The target is a kinase from Actinomycetes, possibly a single domain of it, and the starting design is a 64-residue minibinder. Nothing here has been tested at the bench: all structures and effects on binding are model predictions.

Target sequence: MAESGSTVVLMCGLPGAGKTTHALGLERQGYVRLSIDEEVWRRLGGQDAGLVLEPAAYDALKETVRAEQRLQLVELIRAGRDVVVDYSFWSRAAREDYKTLITHHGARWRLLHLKADRPTLEHRLHHRSRTRGPNSVTVPEPLLTRYLAGFEEPAGEGEEVLHQPPFGSAGSDLDHLD

Starting design: MNVRDFLTEEQLEKLRSMGFTEFFLRNAEYDEERGGYNLTVELYKDDDNDPDSAIYAYVFVPAR

The binder's first helix rests against target Pro55 and Ala56, while its strands reach target Asp48, Val137, Arg146 and Tyr147. The loop leading into its third strand meets target Lys62, Arg66, Ser88 and Trp90.

## Candidate 1

The replacement is p.Asp52Ser. Binder loop residue Asp52 lies against target Tyr87, hydrogen-bonds to the side chain and backbone of target Ser88, and makes a backbone hydrogen bond to target Lys62.

Predicted affinity is far lower than for the starting design, and no reliable pose emerges. Serine is shorter and uncharged, so it probably cannot reproduce the carboxylate's bonds.

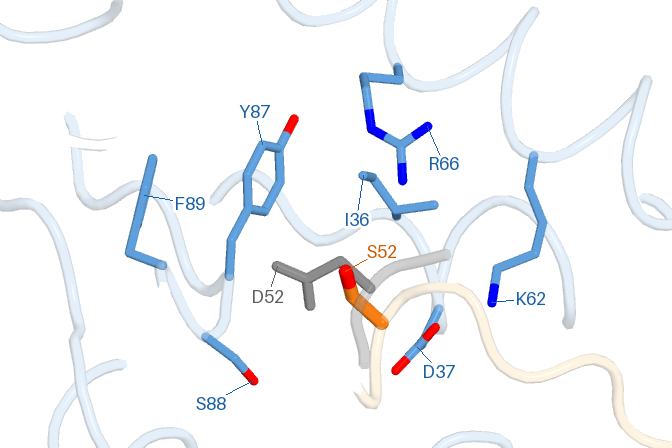
Binder p.Asp52Ser near target Lys62, Tyr87 and Ser88, with the old side chain gray, the new one orange and target residues blue. Dashes in these pictures mark polar contacts in a single prediction; the text follows the consensus of the predictions, so the two can differ.

## Candidate 2

With p.Asp52Phe, an aromatic ring takes the place of the same aspartate beside target Ser88.

This candidate comes out far behind in the prediction, without a dependable pose. Since both a smaller and a larger residue fare badly, the likely common cause is the missing carboxylate.

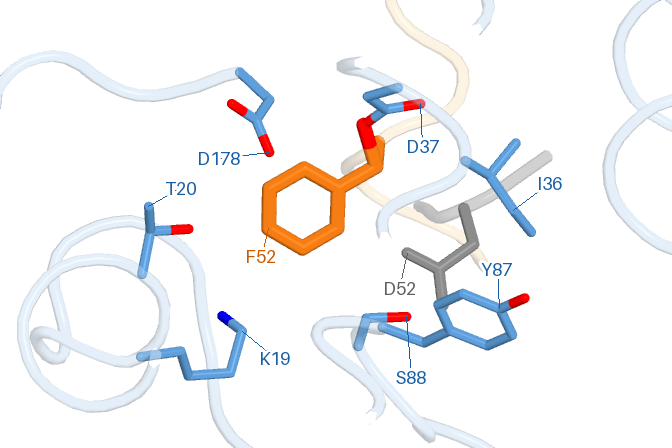
Binder p.Asp52Phe with target Ile36, Asp37, Tyr87 and Ser88.

## Candidate 3

Here p.Met18Trp accompanies p.Ile55Lys. Binder Met18, in the first helix, touches target Pro55 and Ala56; binder Ile55, in the third strand, sits against target Pro55, Tyr58 and Asp59.

The pair is far inferior by the score, and the model settles on no placement. Tryptophan may be too bulky, or lysine unsuited to a partly nonpolar patch, but their effects cannot be separated.

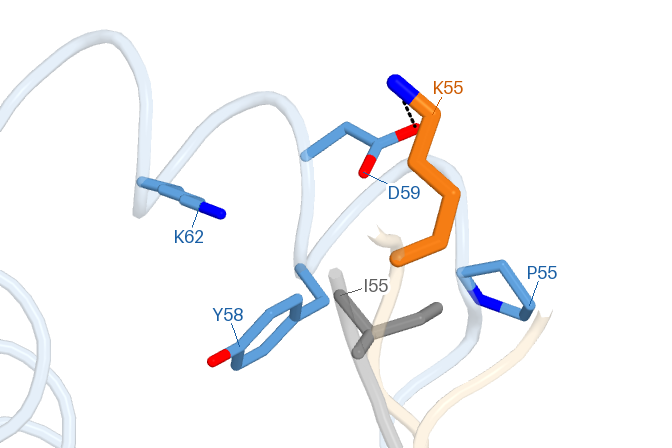
Binder p.Ile55Lys with target Pro55, Tyr58, Asp59 and Lys62.

## Candidate 4

The replacements are p.Leu15Asp and p.Ala28Thr. Binder Leu15, in the helix, contacts target Pro55, and binder Ala28, in the first strand, contacts target Val137.

Predicted affinity is about unchanged, so the starting design stays. Binder Asp15 has no lasting contact, and Thr28 only grazes target Ser136 and Val137. Binder Asp50 and Pro51 gain contacts with target Trp90 and Pro15, respectively, which may offset small losses.

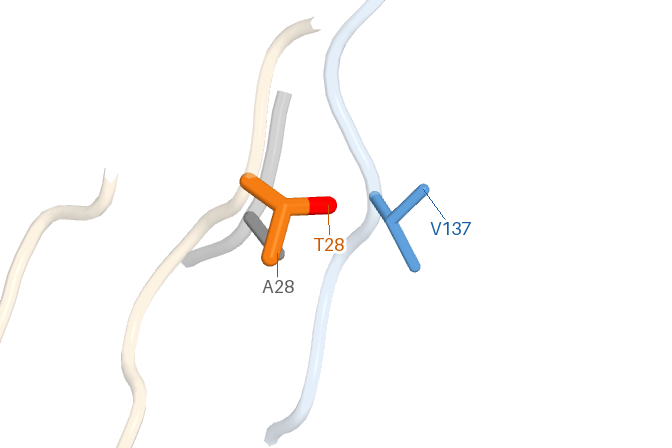
Binder p.Ala28Thr beside target Val137.

## Candidate 5

The replacement p.Ser53Asp alters a binder loop residue that hydrogen-bonds to target Arg66.

It comes out ahead in the prediction and becomes the best design so far. Binder Asp53 forms a salt bridge with that arginine, and the added charge attraction probably explains the gain. Binder Asn49 also picks up hydrogen bonds to target Trp90, and binder Asp48 a backbone bond to target Arg146, while binder Leu25 leaves target Val139.

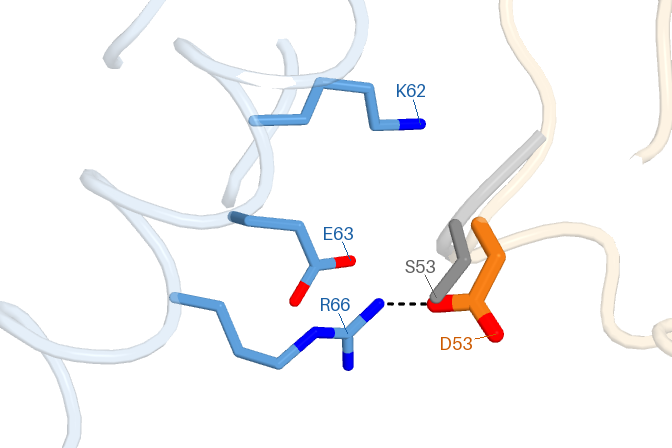
Binder p.Ser53Asp with target Lys62, Glu63 and Arg66.

## Candidate 6

In the same loop, p.Pro51Ala changes a proline now nestled against target Pro15, Trp90 and Tyr147.

Against the best design so far, predicted affinity is far lower, and the pose becomes uncertain. The proline ring likely both fits these cyclic side chains and holds the loop in shape, neither of which alanine does as well.

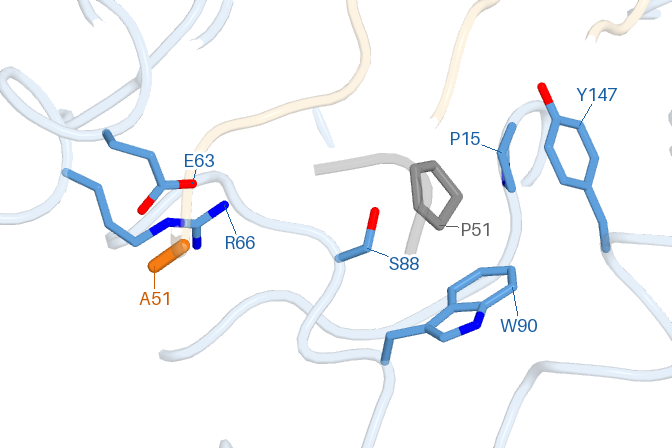
Binder p.Pro51Ala, laid onto the earlier design's pose, with target Pro15, Trp90 and Tyr147.

## Candidate 7

This candidate combines p.Leu15Phe and p.Ile55Val. In the best design so far, binder Leu15 has no persistent target contact, while Ile55 touches target Pro55, Tyr58 and Asp59.

The combination is superior by the score, and both replacements are carried forward. Binder Phe15 reaches target Pro55, Val55 keeps the isoleucine's partners, and binder Ala28 gains a backbone-to-backbone hydrogen bond with target Val137. An aromatic face suits a proline ring, although neither replacement can be credited alone.

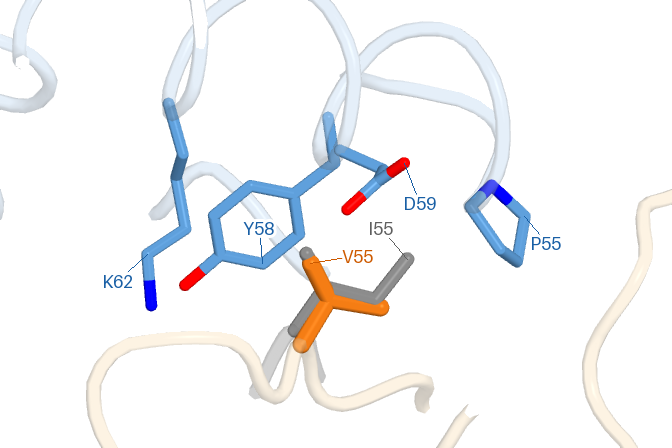
Binder p.Ile55Val with target Pro55, Tyr58, Asp59 and Lys62.

## Candidate 8

Next come p.Met18Gln and p.Tyr58His. Binder Met18 lies against target Pro55 and Ala56. Binder Tyr58, in the third strand, hydrogen-bonds to target Asp48 and also touches target Gly50 and Leu51.

Predicted affinity is higher, making this the best design so far. Both new residues preserve those contacts, and binder Gln18 adds hydrogen bonds to target Glu54 and the backbone of target Ala56. An amide of roughly methionine's length plausibly suits this partly polar surface, but the histidine may contribute too.

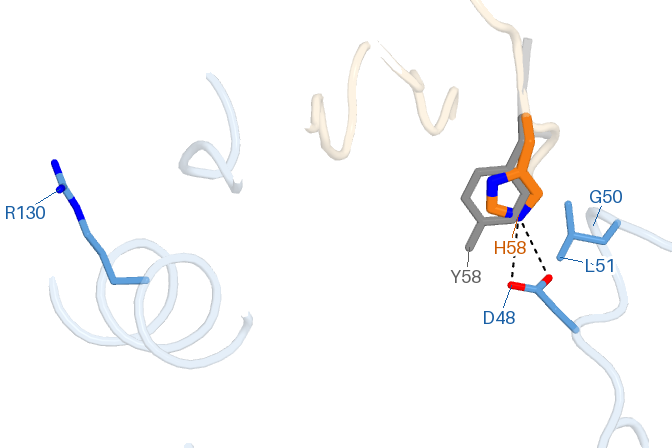
Binder p.Tyr58His with target Asp48, Gly50 and Leu51.

## Candidate 9

The replacements are p.Lys14Arg and p.Asn49Val. Binder Lys14, in the helix, now forms a salt bridge with target Glu54; loop residue Asn49 bonds to target Trp90 through backbone and side chain.

The prediction puts this candidate about level with the best design so far, and it is not adopted. Binder Arg14 keeps the bridge. Binder Val49 retains the backbone bond and leans against target Arg146 and Tyr147, while binder Glu22 loses its salt bridge to that arginine. Gains and losses seem to cancel.

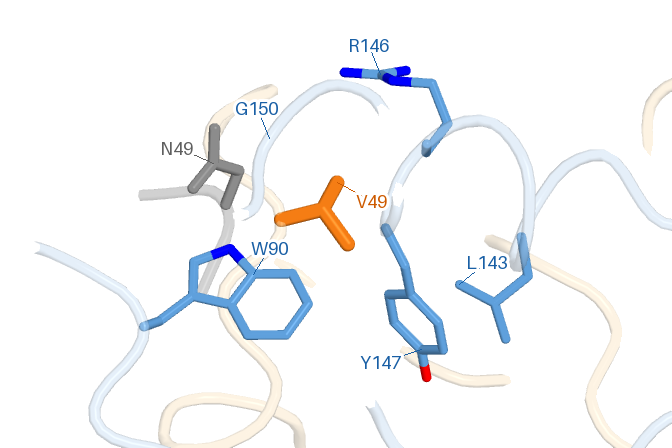
Binder p.Asn49Val with target Trp90, Arg146 and Tyr147.

## Candidate 10

In the binder's first strand, p.Asn27Ser shortens a residue that only brushes target Ser129.

The result is equivalent by the score, and the asparagine stays. Binder Ser27 makes no regular contact, suggesting there was little to lose.

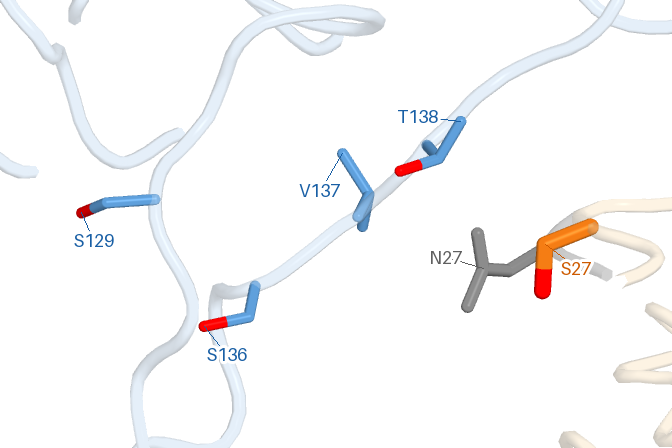
Binder p.Asn27Ser near target Ser129, Ser136 and Val137.

## Candidate 11

Here p.Gln11Asn joins p.Tyr56Pro. Binder Gln11, in the helix, has no stable target contact; Tyr56, in the third strand, lightly touches target Asp48, Gly50 and Tyr58.

This pair comes out behind in the prediction. Binder Asn11 remains out of contact, while Pro56 meets target Tyr58. The contacts do not explain the decline. Proline lacks a backbone NH and may disturb the strand, though its effect is not isolated.

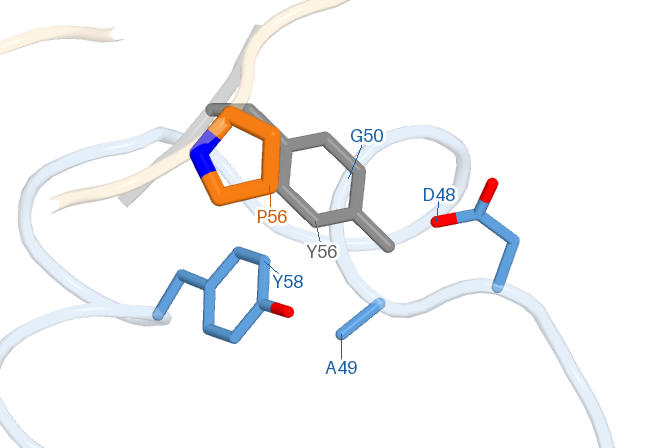
Binder p.Tyr56Pro with target Asp48, Gly50 and Tyr58.

## Candidate 12

Now p.Lys14Arg appears alone, at the binder lysine paired with target Glu54.

Predicted affinity is essentially the same, and lysine is retained. Arginine preserves the salt bridge, so either positive side chain appears to serve.

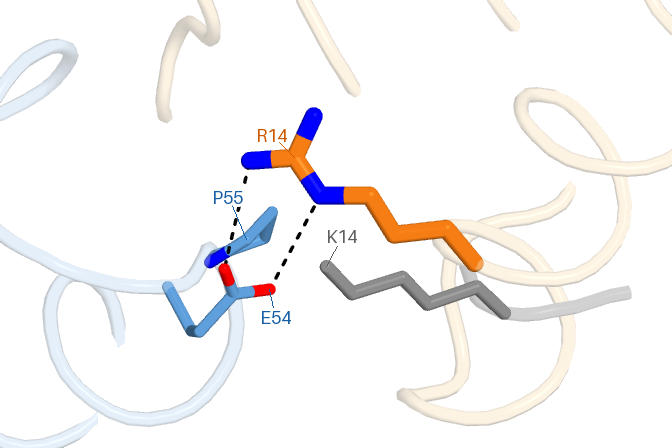
Binder p.Lys14Arg with target Glu54 and Pro55.

## Candidate 13

The replacements are p.Glu29Asn and p.Lys45Asn. Binder Glu29, in the first strand, has no consistent target partner, whereas loop residue Lys45 forms a salt bridge with target Asp59.

By the score, the candidate is inferior. Binder Asn29 skims target Thr131, Ser136 and Val137, and Asn45 makes only faint contact with target Asp59. Binder Lys14 also loses its bridge, and Asn49 its bonds to target Trp90. These polar losses probably outweigh new backbone bonds to target Ser136 and Val139.

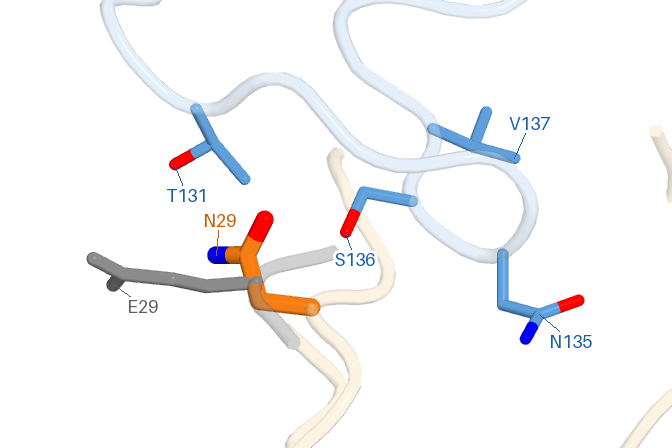
Binder p.Glu29Asn near target Thr131, Ser136 and Val137.

## Candidate 14

Two binder loop residues change in p.Pro51Leu and p.Asp53Val. Pro51 fits against target Pro15, Trp90 and Tyr147; Asp53 pairs with target Arg66, though it also lies near the like charge of target Glu63.

The prediction leaves this candidate far behind, with no trustworthy pose. Losing the proline ring, the salt bridge or both could be responsible.

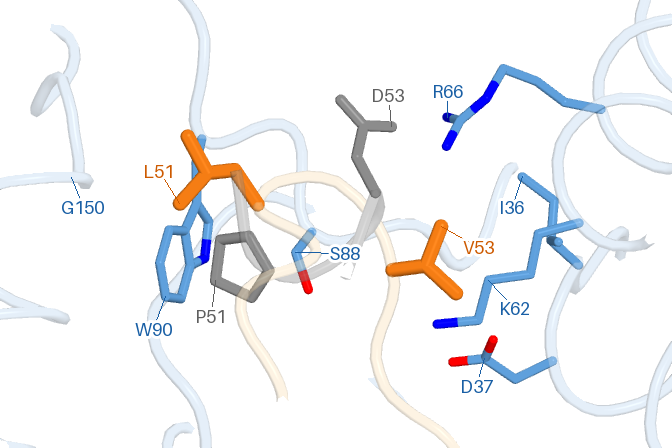
Binder p.Pro51Leu and p.Asp53Val with target Arg66, Ser88 and Trp90.

## Candidate 15

This candidate carries p.Glu29Phe and p.Asp52Pro. Binder Glu29 lacks a regular contact, while Asp52 touches target Tyr87, bonds to target Ser88 and makes backbone bonds to target Lys62 and Arg66.

Predicted affinity is lower. Binder Phe29 finds target Gly133 and Asn135, but Pro52 merely grazes target Trp90, and binder Asn49 loses its bonds there. The missing carboxylate is again a likely cause, although two replacements are involved.

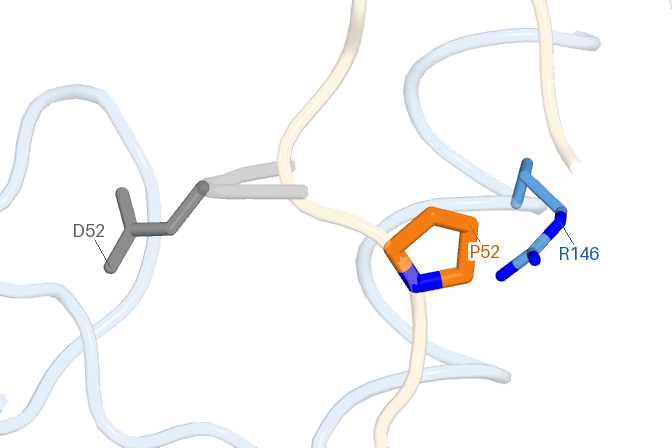
Binder p.Asp52Pro near target Arg146, with the old binder laid onto the new pose.

## Candidate 16

The replacements are p.Phe24Ser and p.Ala57Leu. Binder Phe24, in the first strand, rests against target Leu143 and Arg146; Ala57, in the third, has marginal contact with target Gly50.

The candidate is inferior by the score. Binder Ser24 scarcely reaches the ring's former partners, Leu57 gets no firmer hold, and binder Gln18 loses its hydrogen bonds. Reduced packing may account for the decline, but the larger leucine could also shift the fit.

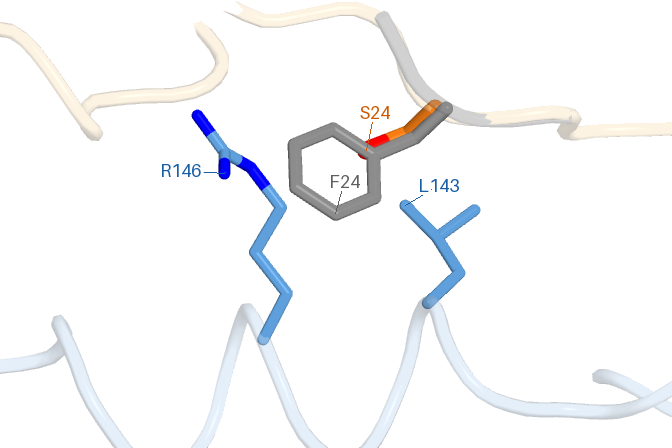
Binder p.Phe24Ser with target Leu143 and Arg146.

## The resulting design

The best overall is candidate 8, carrying p.Leu15Phe, p.Met18Gln, p.Ser53Asp, p.Ile55Val and p.Tyr58His. Its predicted affinity is far higher than the starting design's, and its interface is modelled with confidence.

Final sequence: MNVRDFLTEEQLEKFRSQGFTEFFLRNAEYDEERGGYNLTVELYKDDDNDPDDAVYAHVFVPAR

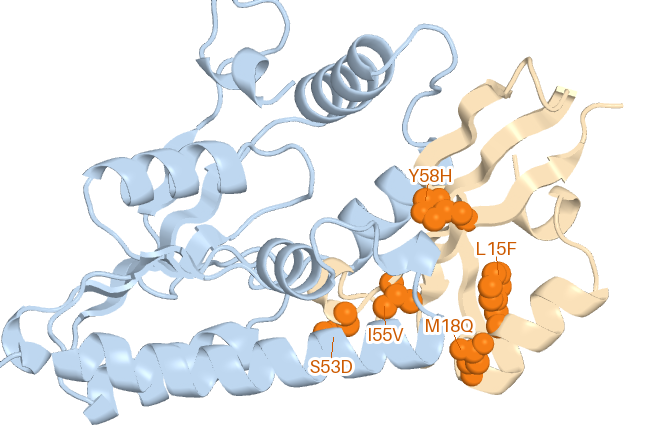
The whole final complex, with the target pale blue, the binder pale orange and side chains that differ from the start as orange spheres.

## What the target wants

The predictions most clearly favor a binder loop with Pro51 against target Pro15, Trp90 and Tyr147, the Asp52 carboxylate bonded to target Ser88, and a negative charge at binder position 53 facing target Arg66. Every candidate that replaces binder Pro51 or Asp52 falls behind.

Around target Pro55, they favor aromatic Phe15, polar Gln18 and compact, nonpolar Val55 on the binder, with binder His58 bonding to target Asp48. These arrived in pairs, so their individual worth is uncertain. Lysine or arginine serves at binder position 14 opposite target Glu54.

Also on paired evidence, the predictions favor keeping binder Lys45 opposite target Asp59 and binder Phe24 against target Leu143 and Arg146. They disfavor proline at binder position 56, and tryptophan at 18 combined with lysine at 55.